A small protein surface that mixes charges, hydroxyl groups and hydrocarbon poses a problem for an antibody: burying nonpolar groups pays, but taking polar ones out of water costs energy unless they find new partners. The target here was such a protein, an acyl carrier protein from Actinomycetes, and the binder was an antibody Fv. All structures and binding outcomes came from computed predictions, not measurements.

Target: MSTDTIEAVRGVVAQHAALERDPATLAPDDDLFDAGMTSHRSVNLMMALEEELDVEFPDSALTRETFTSLRSIATAVDQVRG

Starting antibody: VH: DVQLQESGPSLVKPSQTLSLTCSVTGDSITDNYYSWIRKFPGNRLEYMGYVRLDGVTRYNPSLKSRISITRDTSKNQYYLDLNSVTTEDTATYYCANGSGAYWGQGTLVTVSA VL: DIVLTQSPATLSVTPGNSVSLSCRASQSVNVFLHWYQQKSHESPRLLIKYADTRASGIPSRFRGRGRGTRFRLSINSVETEDFGMYFCQQLFRNPFTFGGGTKLEIK

The two are predicted to dock like this:
Amino acid sequence: MSTDTIEAVRGVVAQHAALERDPATLAPDDDLFDAGMTSHRSVNLMMALEEELDVEFPDSALTRETFTSLRSIATAVDQVRG
Amino acid sequence: DVQLQESGPSLVKPSQTLSLTCSVTGDSITDNYYSWIRKFPGNRLEYMGYVRLDGVTRYNPSLKSRISITRDTSKNQYYLDLNSVTTEDTATYYCANGSGAYWGQGTLVTVSA
Amino acid sequence: DIVLTQSPATLSVTPGNSVSLSCRASQSVNVFLHWYQQKSHESPRLLIKYADTRASGIPSRFRGRGRGTRFRLSINSVETEDFGMYFCQQLFRNPFTFGGGTKLEIK
């Protein structure tokens, strides 16, 4: 998994996740649910990721584990790209 | 450490509603999607549907007019209702978590007059 | 619905020999395919997740591979506890359909 994917994810999170904490302050493994992620926000974020990164996630990707951190999201993006 | 357990009747009459409960321990049902799956005589598995972490449900289109999946997050349980059953609904019914790592033991439901 | 076709329907093998089971999808499921073992009177047991990753506690003799529409499960040096049913499941699009299964039986 590349650092470029984590930074792309950070950008989408900044634009679309509506977190109260500034995504620029998040380390890759920081727990996003502690930073204001919710199940509803994760659904909206998944849609934004598909549009912005031109990927197609499986229906099964919508889990708390996927959206726990910038790294976990980036892993899911790389999984569908690779 | 995650465990799933189906409960409900083993015999249901035609035209009635089949109702099952899945009790989940060791994980929160709000952290994943949770599924209902059934196995017919002859070893055919059918995916019935799931409830997402946010409570939205998705169903197999073949069952959409008859199936309802609901949940009670305070009890960490989710439920299957299958309406208007026929003998063709006789199967072993399983609940399973989204990863597929944890399944209940299965419960045989026979639909018979 | 995405149809998964498993072949062969039945595979007879002498313990110690190796086998390969096939699962073909009617459209791409990327890597979102799991393999399960189900023995008589038991619930399905997850063997391989995401086409090639062994689930926790699964012996290294089980190996998965594939992407897109063609997937294989290999069992090197089949042991007597390996006999039973094997199913693939796709998790790309609802409904998350299963294949028809392969029965692995003693020759």
């Amino acid at each position: 998994m590349s650092t470029d994917t984590i930074e792309a994810v950070r950008g989408v999170v900044a634009q679309h996740a509506a977190l109260e904490r500034d995504p620029a302050t998040l380390a890759p493994d920081d727990d996003l649910f502690d930073a204001g992620m919710t199940s509803h926000r994760s659904v909206n974020l998944m849609m934004a990721l598909e549009e912005e990164l031109d990927v197609e996630f499986p229906d099964s990707a919508l889990t708390r584990e996927t959206f726990t951190s910038l790294r976990s999201i980036a892993t899911a993006v790389d999984q569908v790209r690779g | 450490d995650v465990q799933l357990q189906e409960s409900g009747p083993s015999l249901v009459k035609p035209s009635q509603t089949l109702s099952l409960t899945c009790s989940v321990t060791g994980d929160s049902i709000t952290d994943n999607y949770y599924s209902w799956i059934r196995k017919f005589p002859g070893n055919r598995l059918e995916y019935m549907g799931y409830v997402r972490l946010d409570g939205v449900t998705r169903y197999n289109p073949s069952l959409k007019s008859r199936i309802s999946i609901t949940r009670d997050t305070s009890k960490n349980q989710y439920y299957l209702d299958l309406n208007s059953v026929t003998t063709e609904d006789t199967a072993t019914y399983y609940c399973a978590n989204g990863s597929g790592a944890y399944w209940g033991q299965g419960t045989l439901v026979t639909v018979s007059a | 619905d995405i149809v998964l076709t498993q072949s062969p329907a039945t595979l007879s093998v002498t313990p110690g020999n190796s086998v390969s089971l096939s699962c073909r999808a009617s459209q791409s499921v990327n890597v979102f395919l799991h393999w399960y073992q189900q023995k008589s009177h038991e619930s399905p047991r997850l063997l391989i997740k995401y086409a090639d990753t062994r689930a926790s506690g699964i012996p290294s003799r089980f190996r998965g591979r594939g992407r897109g529409t063609r997937f294989r499960l290999s069992i090197n040096s089949v042991e007597t506890e390996d006999f039973g049913m094997y199913f693939c499941q796709q998790l790309f699009r609802n409904p998350f359909t299963f294949g028809g299964g392969t029965k692995l039986e003693i020759k």

Numbering runs sequentially along each chain. Antibody residues are marked heavy or light, and unmarked ones belong to the target. Each design was compared with the parent, the best sequence up to that point.

The first design combined heavy N32->Y in CDR-H1, where asparagine lay against target T63, with heavy D54->T in CDR-H2, where aspartate met target S39. The pair was predicted to make the antibody bind far worse. No reliable complex emerged, so crowding by the new ring was only a possible explanation.

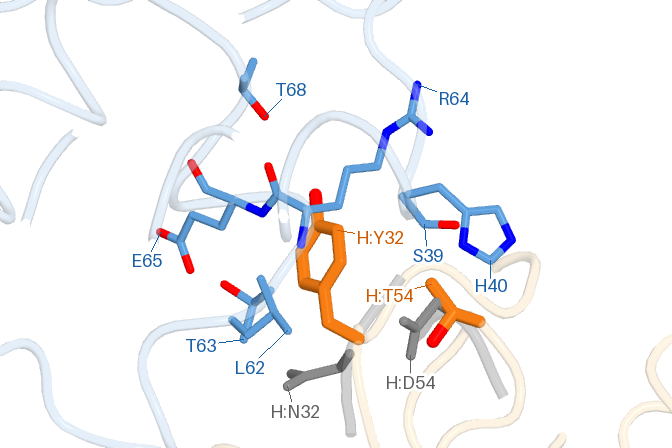
Heavy N32->Y and D54->T laid onto the parent's pose near target S39, T63 and R64, with old side chains gray, new ones orange and target residues blue. Here and below, any dashes link polar atoms that lie close in one sampled model; the discussion ignores those that don't recur across predictions.

Heavy N32->R again replaced the neighbor of T63, while light F96->P removed a CDR-L3 ring touching D59 and S60. The computed consequence was much poorer binding, again without a dependable pose. Arginine may have been repelled by target R64, or proline may have distorted its loop.

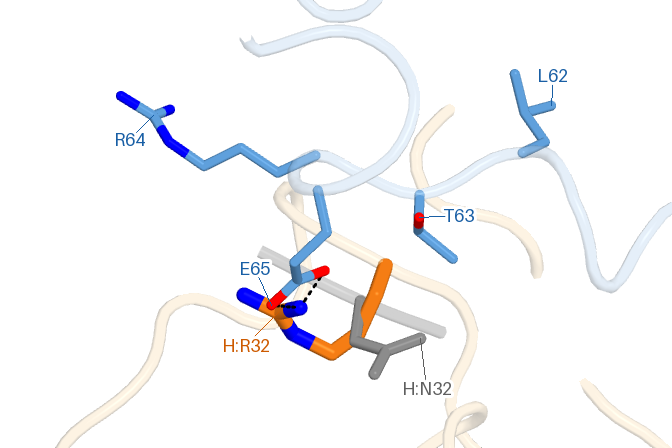
Heavy N32->R beside target T63, R64 and E65.

Light Y50->R altered a CDR-L2 residue that grazed Q79. Light F92->Y altered a CDR-L3 residue that touched E56 and P58 and made a backbone hydrogen bond with D59. In the model, these edits made no appreciable difference to binding, and the parent stayed. The arginine formed a salt bridge with E65, but the tyrosine only brushed P58, so gain and loss may have cancelled.

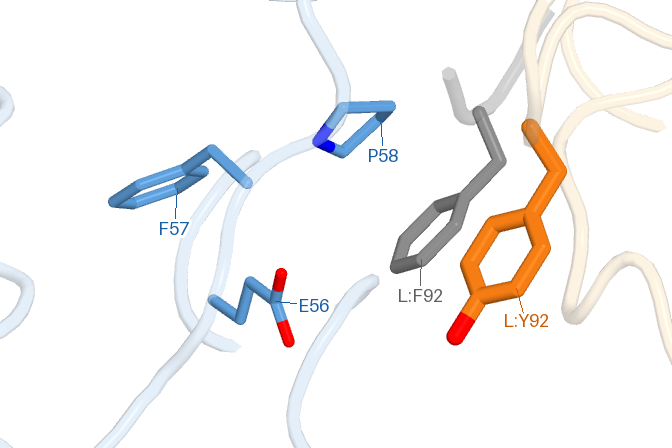
Light F92->Y near target E56, F57 and P58.

Heavy Y33->W enlarged a CDR-H1 ring resting on S60 and T63, heavy D54->G removed the side chain at S39, and light L91->V shortened a CDR-L3 residue at S60. Together they weakened predicted binding. Tryptophan and valine kept the old partners, but glycine had none, and heavy D31 lost its backbone bond to R64, suggesting that CDR-H1 had shifted.

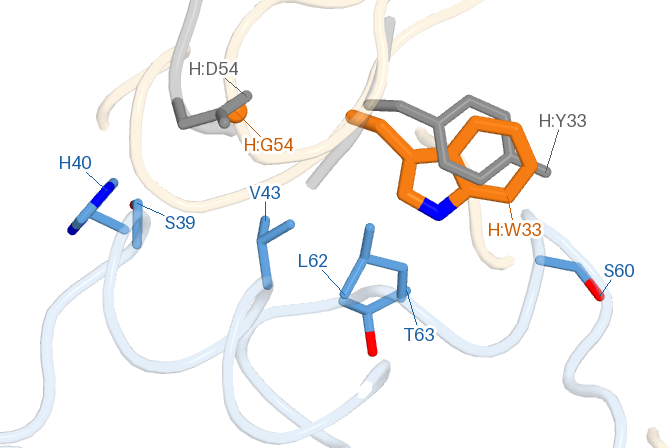
Heavy Y33->W and D54->G near target S39, S60 and T63.

Heavy L53->G stripped a CDR-H2 side chain from S39, L62 and T63. It came with light Y50->S near Q79 and light N94->R, whose backbone bonded to D59. This antibody was expected to bind worse. Serine gained a hydrogen bond to Q79 and arginine a salt bridge to D59, but these apparently could not repay the lost nonpolar cover on L62 and T63.

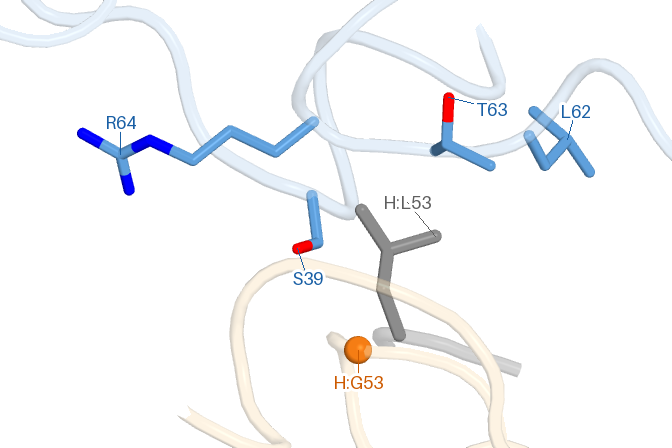
Heavy L53->G near target S39, L62 and T63.

Light F32->T removed a CDR-L1 ring spanning P58, Q79 and V80, and light L91->M changed the side chain against S60. The predicted result was a large loss of binding, with no trustworthy pose. Threonine was plausibly too short to cover that largely nonpolar patch, though methionine may also have contributed.

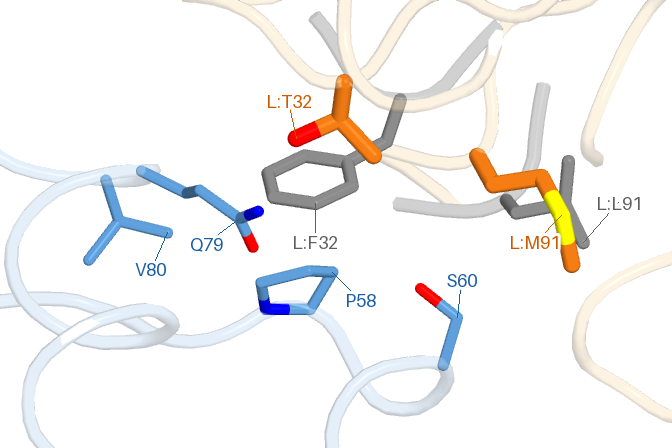
Light F32->T and L91->M near target P58, S60, Q79 and V80.

Heavy Y33->F took the hydroxyl off the ring at S60 and T63, and heavy L53->M changed the side chain on S39, L62 and T63. The model indicated improved binding, and this design became the parent. Both residues kept their partners, while heavy T30 gained a hydrogen bond to S39 and heavy Y50 one to D59. A ring that is cheaper to bury and a more flexible neighbor may have fitted more comfortably.

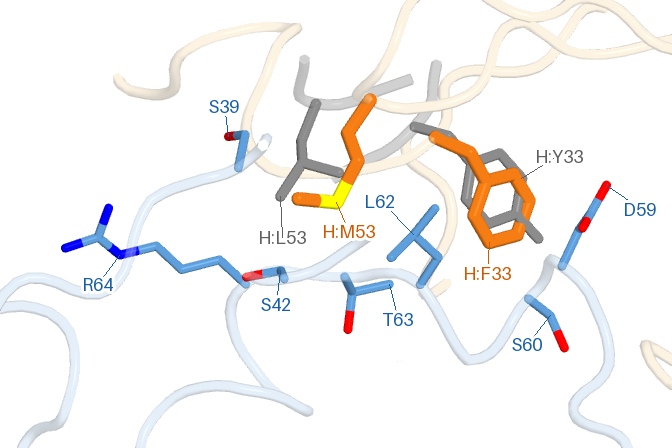
Heavy Y33->F and L53->M near target S39, S60, L62 and T63.

Heavy R52->Q neutralized a CDR-H2 residue that touched L62 and formed a salt bridge with D59. It was joined by light Y50->G at Q79 and light F92->Y at P58. The edits reduced computed binding. Glutamine kept only L62, and glycine left Q79. Light R93 picked up a salt bridge to D59, but seemingly could not compensate.

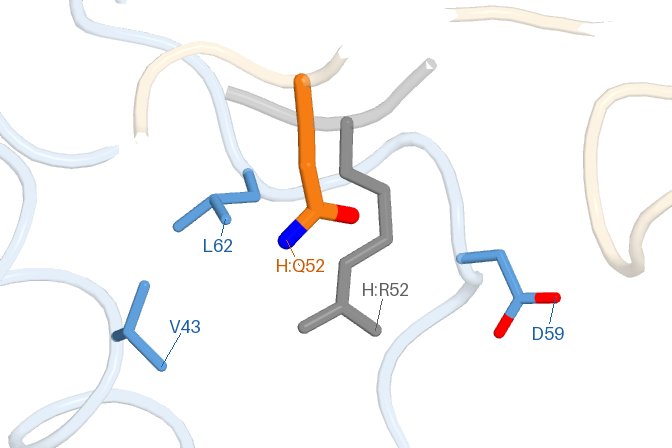
Heavy R52->Q near target D59 and L62.

Heavy N32->Q lengthened the amide against T63, and light F32->Y added a hydroxyl to the ring over P58, Q79 and V80. The antibody was predicted to bind less well. Glutamine still reached T63, but tyrosine lost Q79 and light N30 lost its bond to the V80 backbone, as though the hydroxyl had displaced CDR-L1.

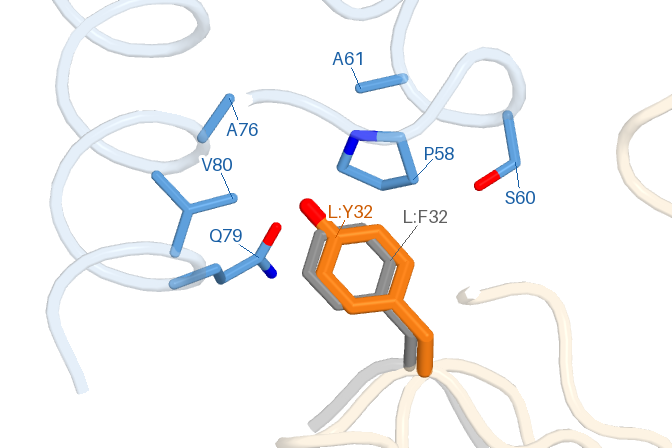
Light F32->Y near target P58, Q79 and V80.

Heavy Y50->K replaced a CDR-H2 hydrogen-bond partner of D59, heavy M53->V shortened the residue on S39, L62 and T63, and light F92->Y changed the ring at P58. The modelled effect was poorer binding. Lysine scarcely reached D59, and heavy R52 lost its salt bridge there. Valine retained only L62, probably for lack of reach.

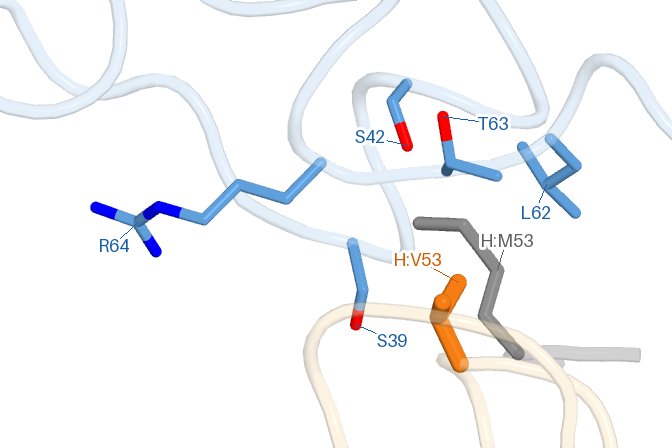
Heavy M53->V near target S39, L62 and T63.

Heavy T30->S changed a CDR-H1 residue whose backbone bonded to S39. With it came light F32->W, over P58, Q79 and V80, and light F92->Y, at P58. In the prediction, these edits impaired binding. Serine kept the bond, and tryptophan added S60, A61 and a hydrogen bond to the Q79 backbone. However, light Y92 only skimmed P58 and light N30 released V80, so the larger rings may have crowded their neighbors.

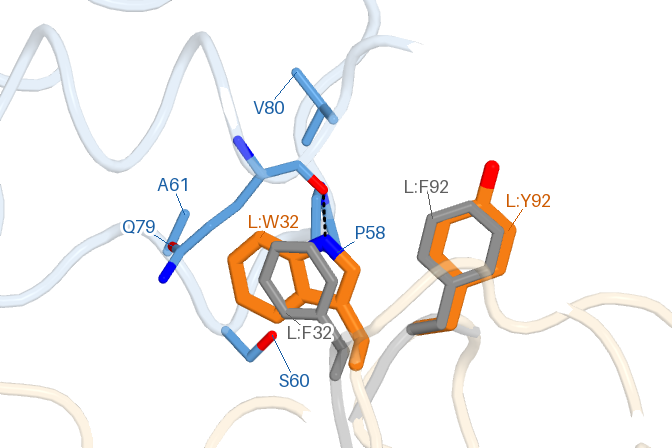
Light F32->W and F92->Y near target P58, S60, Q79 and V80.

Light N30->L replaced a CDR-L1 amide bonded to the backbones of Q79 and V80, and light Y50->T shrank a ring against Q79. Predicted binding improved, and both edits were carried forward. Leucine settled against V80, while threonine hardly met Q79. Nonpolar contact with valine may have been worth more than hydrogen bonds that water could also supply, though neither edit was tested alone.

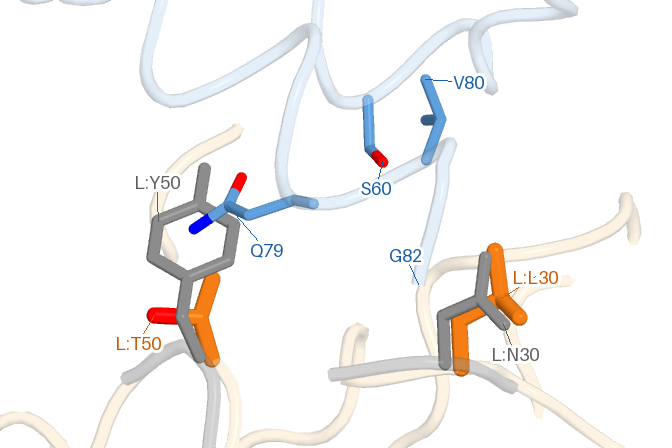
Light N30->L and Y50->T near target Q79, V80 and G82.

Heavy Y50->I removed the hydroxyl bonded to D59, light L91->Q put an amide at S60, and light F92->L replaced the ring on P58. This antibody was expected to bind better and became the parent. Glutamine kept the backbone bond to S60, and leucine still covered P58. Isoleucine had little contact with D59, but heavy R58 in CDR-H2 now lay against it, perhaps giving the carboxylate a better, charged partner.

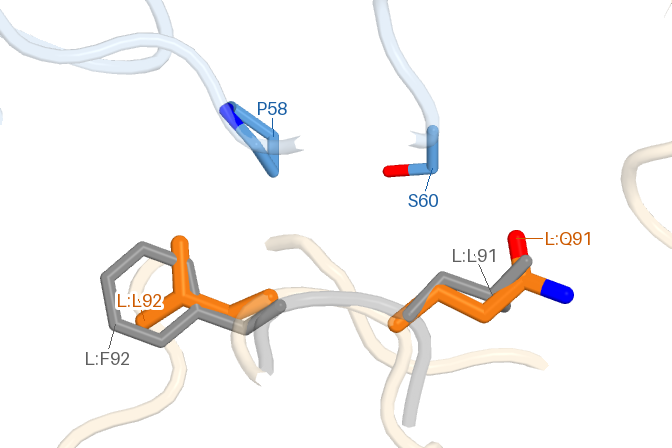
Light L91->Q and F92->L near target P58 and S60.

Heavy M53->F put a ring where methionine touched L62 and T63, and light F32->Y again modified the ring over P58, Q79 and V80. The computed outcome was weaker binding. Phenylalanine also reached S39, S42 and R64, but heavy T30 lost its bond to S39, possibly pushed aside, and tyrosine once more lost Q79.

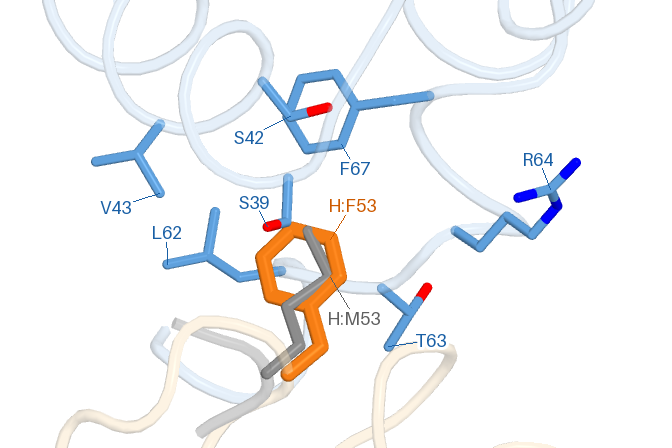
Heavy M53->F near target S39, S42, L62, T63 and R64.

Heavy F33->V removed the ring on S60 and T63, heavy R58->Y removed a salt bridge to D59, and light L92->G removed the side chain on P58. The model suggested severely impaired binding and gave no credible pose. Losing nonpolar cover and charge pairing at once was probably too much.

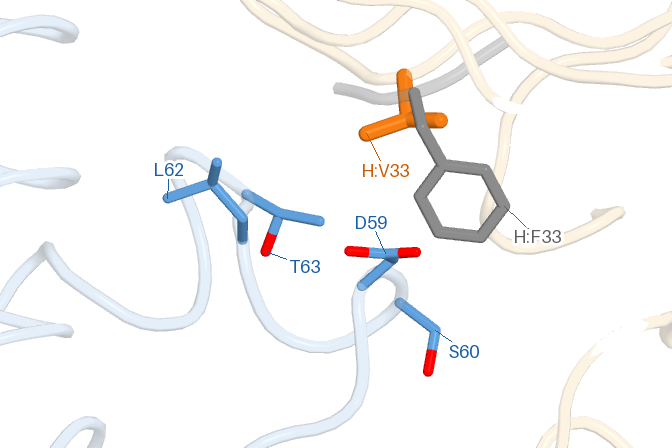
Heavy F33->V laid onto the parent's pose near target S60, L62 and T63.

Heavy M53->L restored leucine at L62 and T63, while heavy D54->I replaced an aspartate now lying against V43. These edits greatly weakened predicted binding, leaving the pose uncertain. Although isoleucine might seem to suit valine, every design lacking this aspartate had fared worse, hinting that it supported its loop.

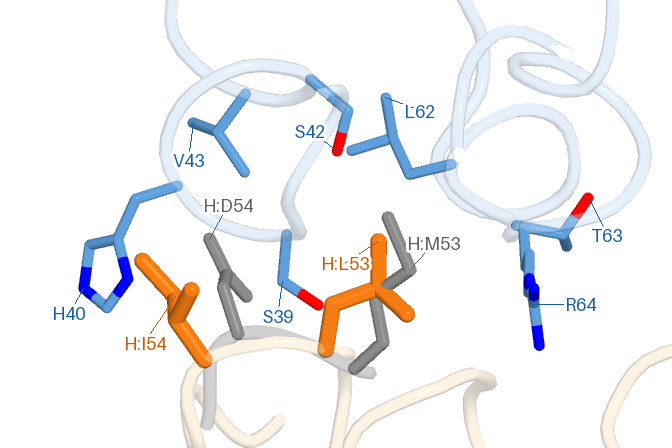
Heavy M53->L and D54->I near target V43, L62 and T63.

Heavy R58->K exchanged the cation paired with D59, and light F96->Y added a hydroxyl to the ring at S60. The antibody was predicted to bind about as before, so the parent was retained. Lysine preserved the salt bridge, suggesting that charge was what mattered. Tyrosine's new hydrogen bond to the S60 backbone brought no evident gain.

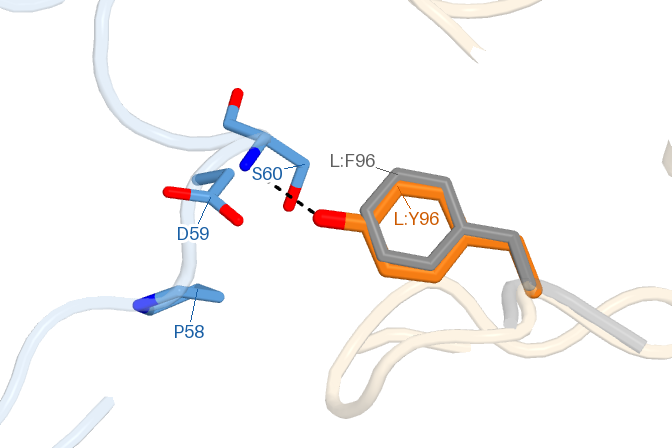
Light F96->Y near target D59 and S60.

Heavy F33->Y and M53->L returned the starting residues to the surface formed by S60, L62 and T63. The modelled consequence was worse binding. Both kept the same partners, so contacts did not explain the loss, but it agreed with the earlier gain from the opposite edits.

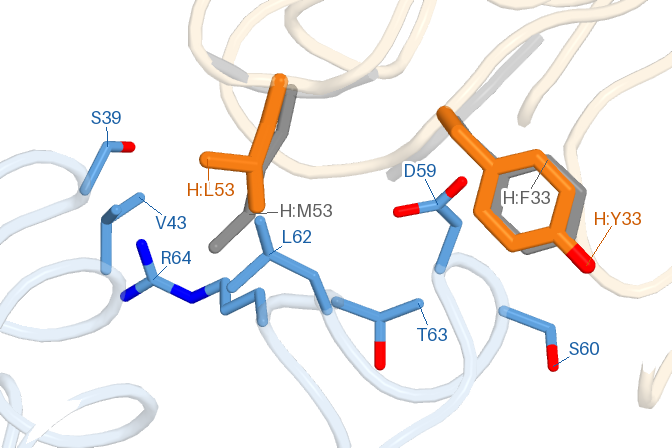
Heavy F33->Y and M53->L near target S60, L62 and T63.

The best design carried heavy Y33->F, Y50->I and L53->M with light N30->L, Y50->T, L91->Q and F92->L. It was predicted to bind far better than the starting antibody, through a confidently modelled interface.

Final antibody: VH: DVQLQESGPSLVKPSQTLSLTCSVTGDSITDNFYSWIRKFPGNRLEYMGIVRMDGVTRYNPSLKSRISITRDTSKNQYYLDLNSVTTEDTATYYCANGSGAYWGQGTLVTVSA VL: DIVLTQSPATLSVTPGNSVSLSCRASQSVLVFLHWYQQKSHESPRLLIKTADTRASGIPSRFRGRGRGTRFRLSINSVETEDFGMYFCQQQLRNPFTFGGGTKLEIK

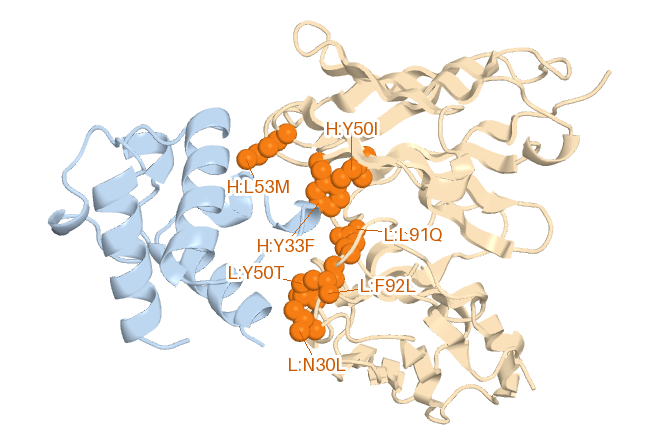
The final complex, with the target pale blue, the antibody pale orange and side chains that differ from the start as orange spheres.

Because edits came in groups, preferences at single positions remain inferences. The predictions favored nonpolar cover on two patches: heavy F33 and flexible heavy M53 over target S60, L62 and T63, and light L30, F32 and L92 over target P58, Q79 and V80. They also favored opposite charges, with heavy R52 and arginine or lysine at heavy 58 meeting target D59, and heavy D31 meeting target R64. Backbone hydrogen bonds from heavy T30 to target S39 and light Q91 to target S60 anchored the loops, while light framework residues K49 and R67 reached target E65 and G82.

The predictions argued against enlarging heavy N32, replacing heavy D54, shrinking or greatly enlarging heavy 33 or 53, and exchanging light F32 for a small residue or a bulkier ring. Well-fitted side chains and paired charges were favored over simply reaching more of the target.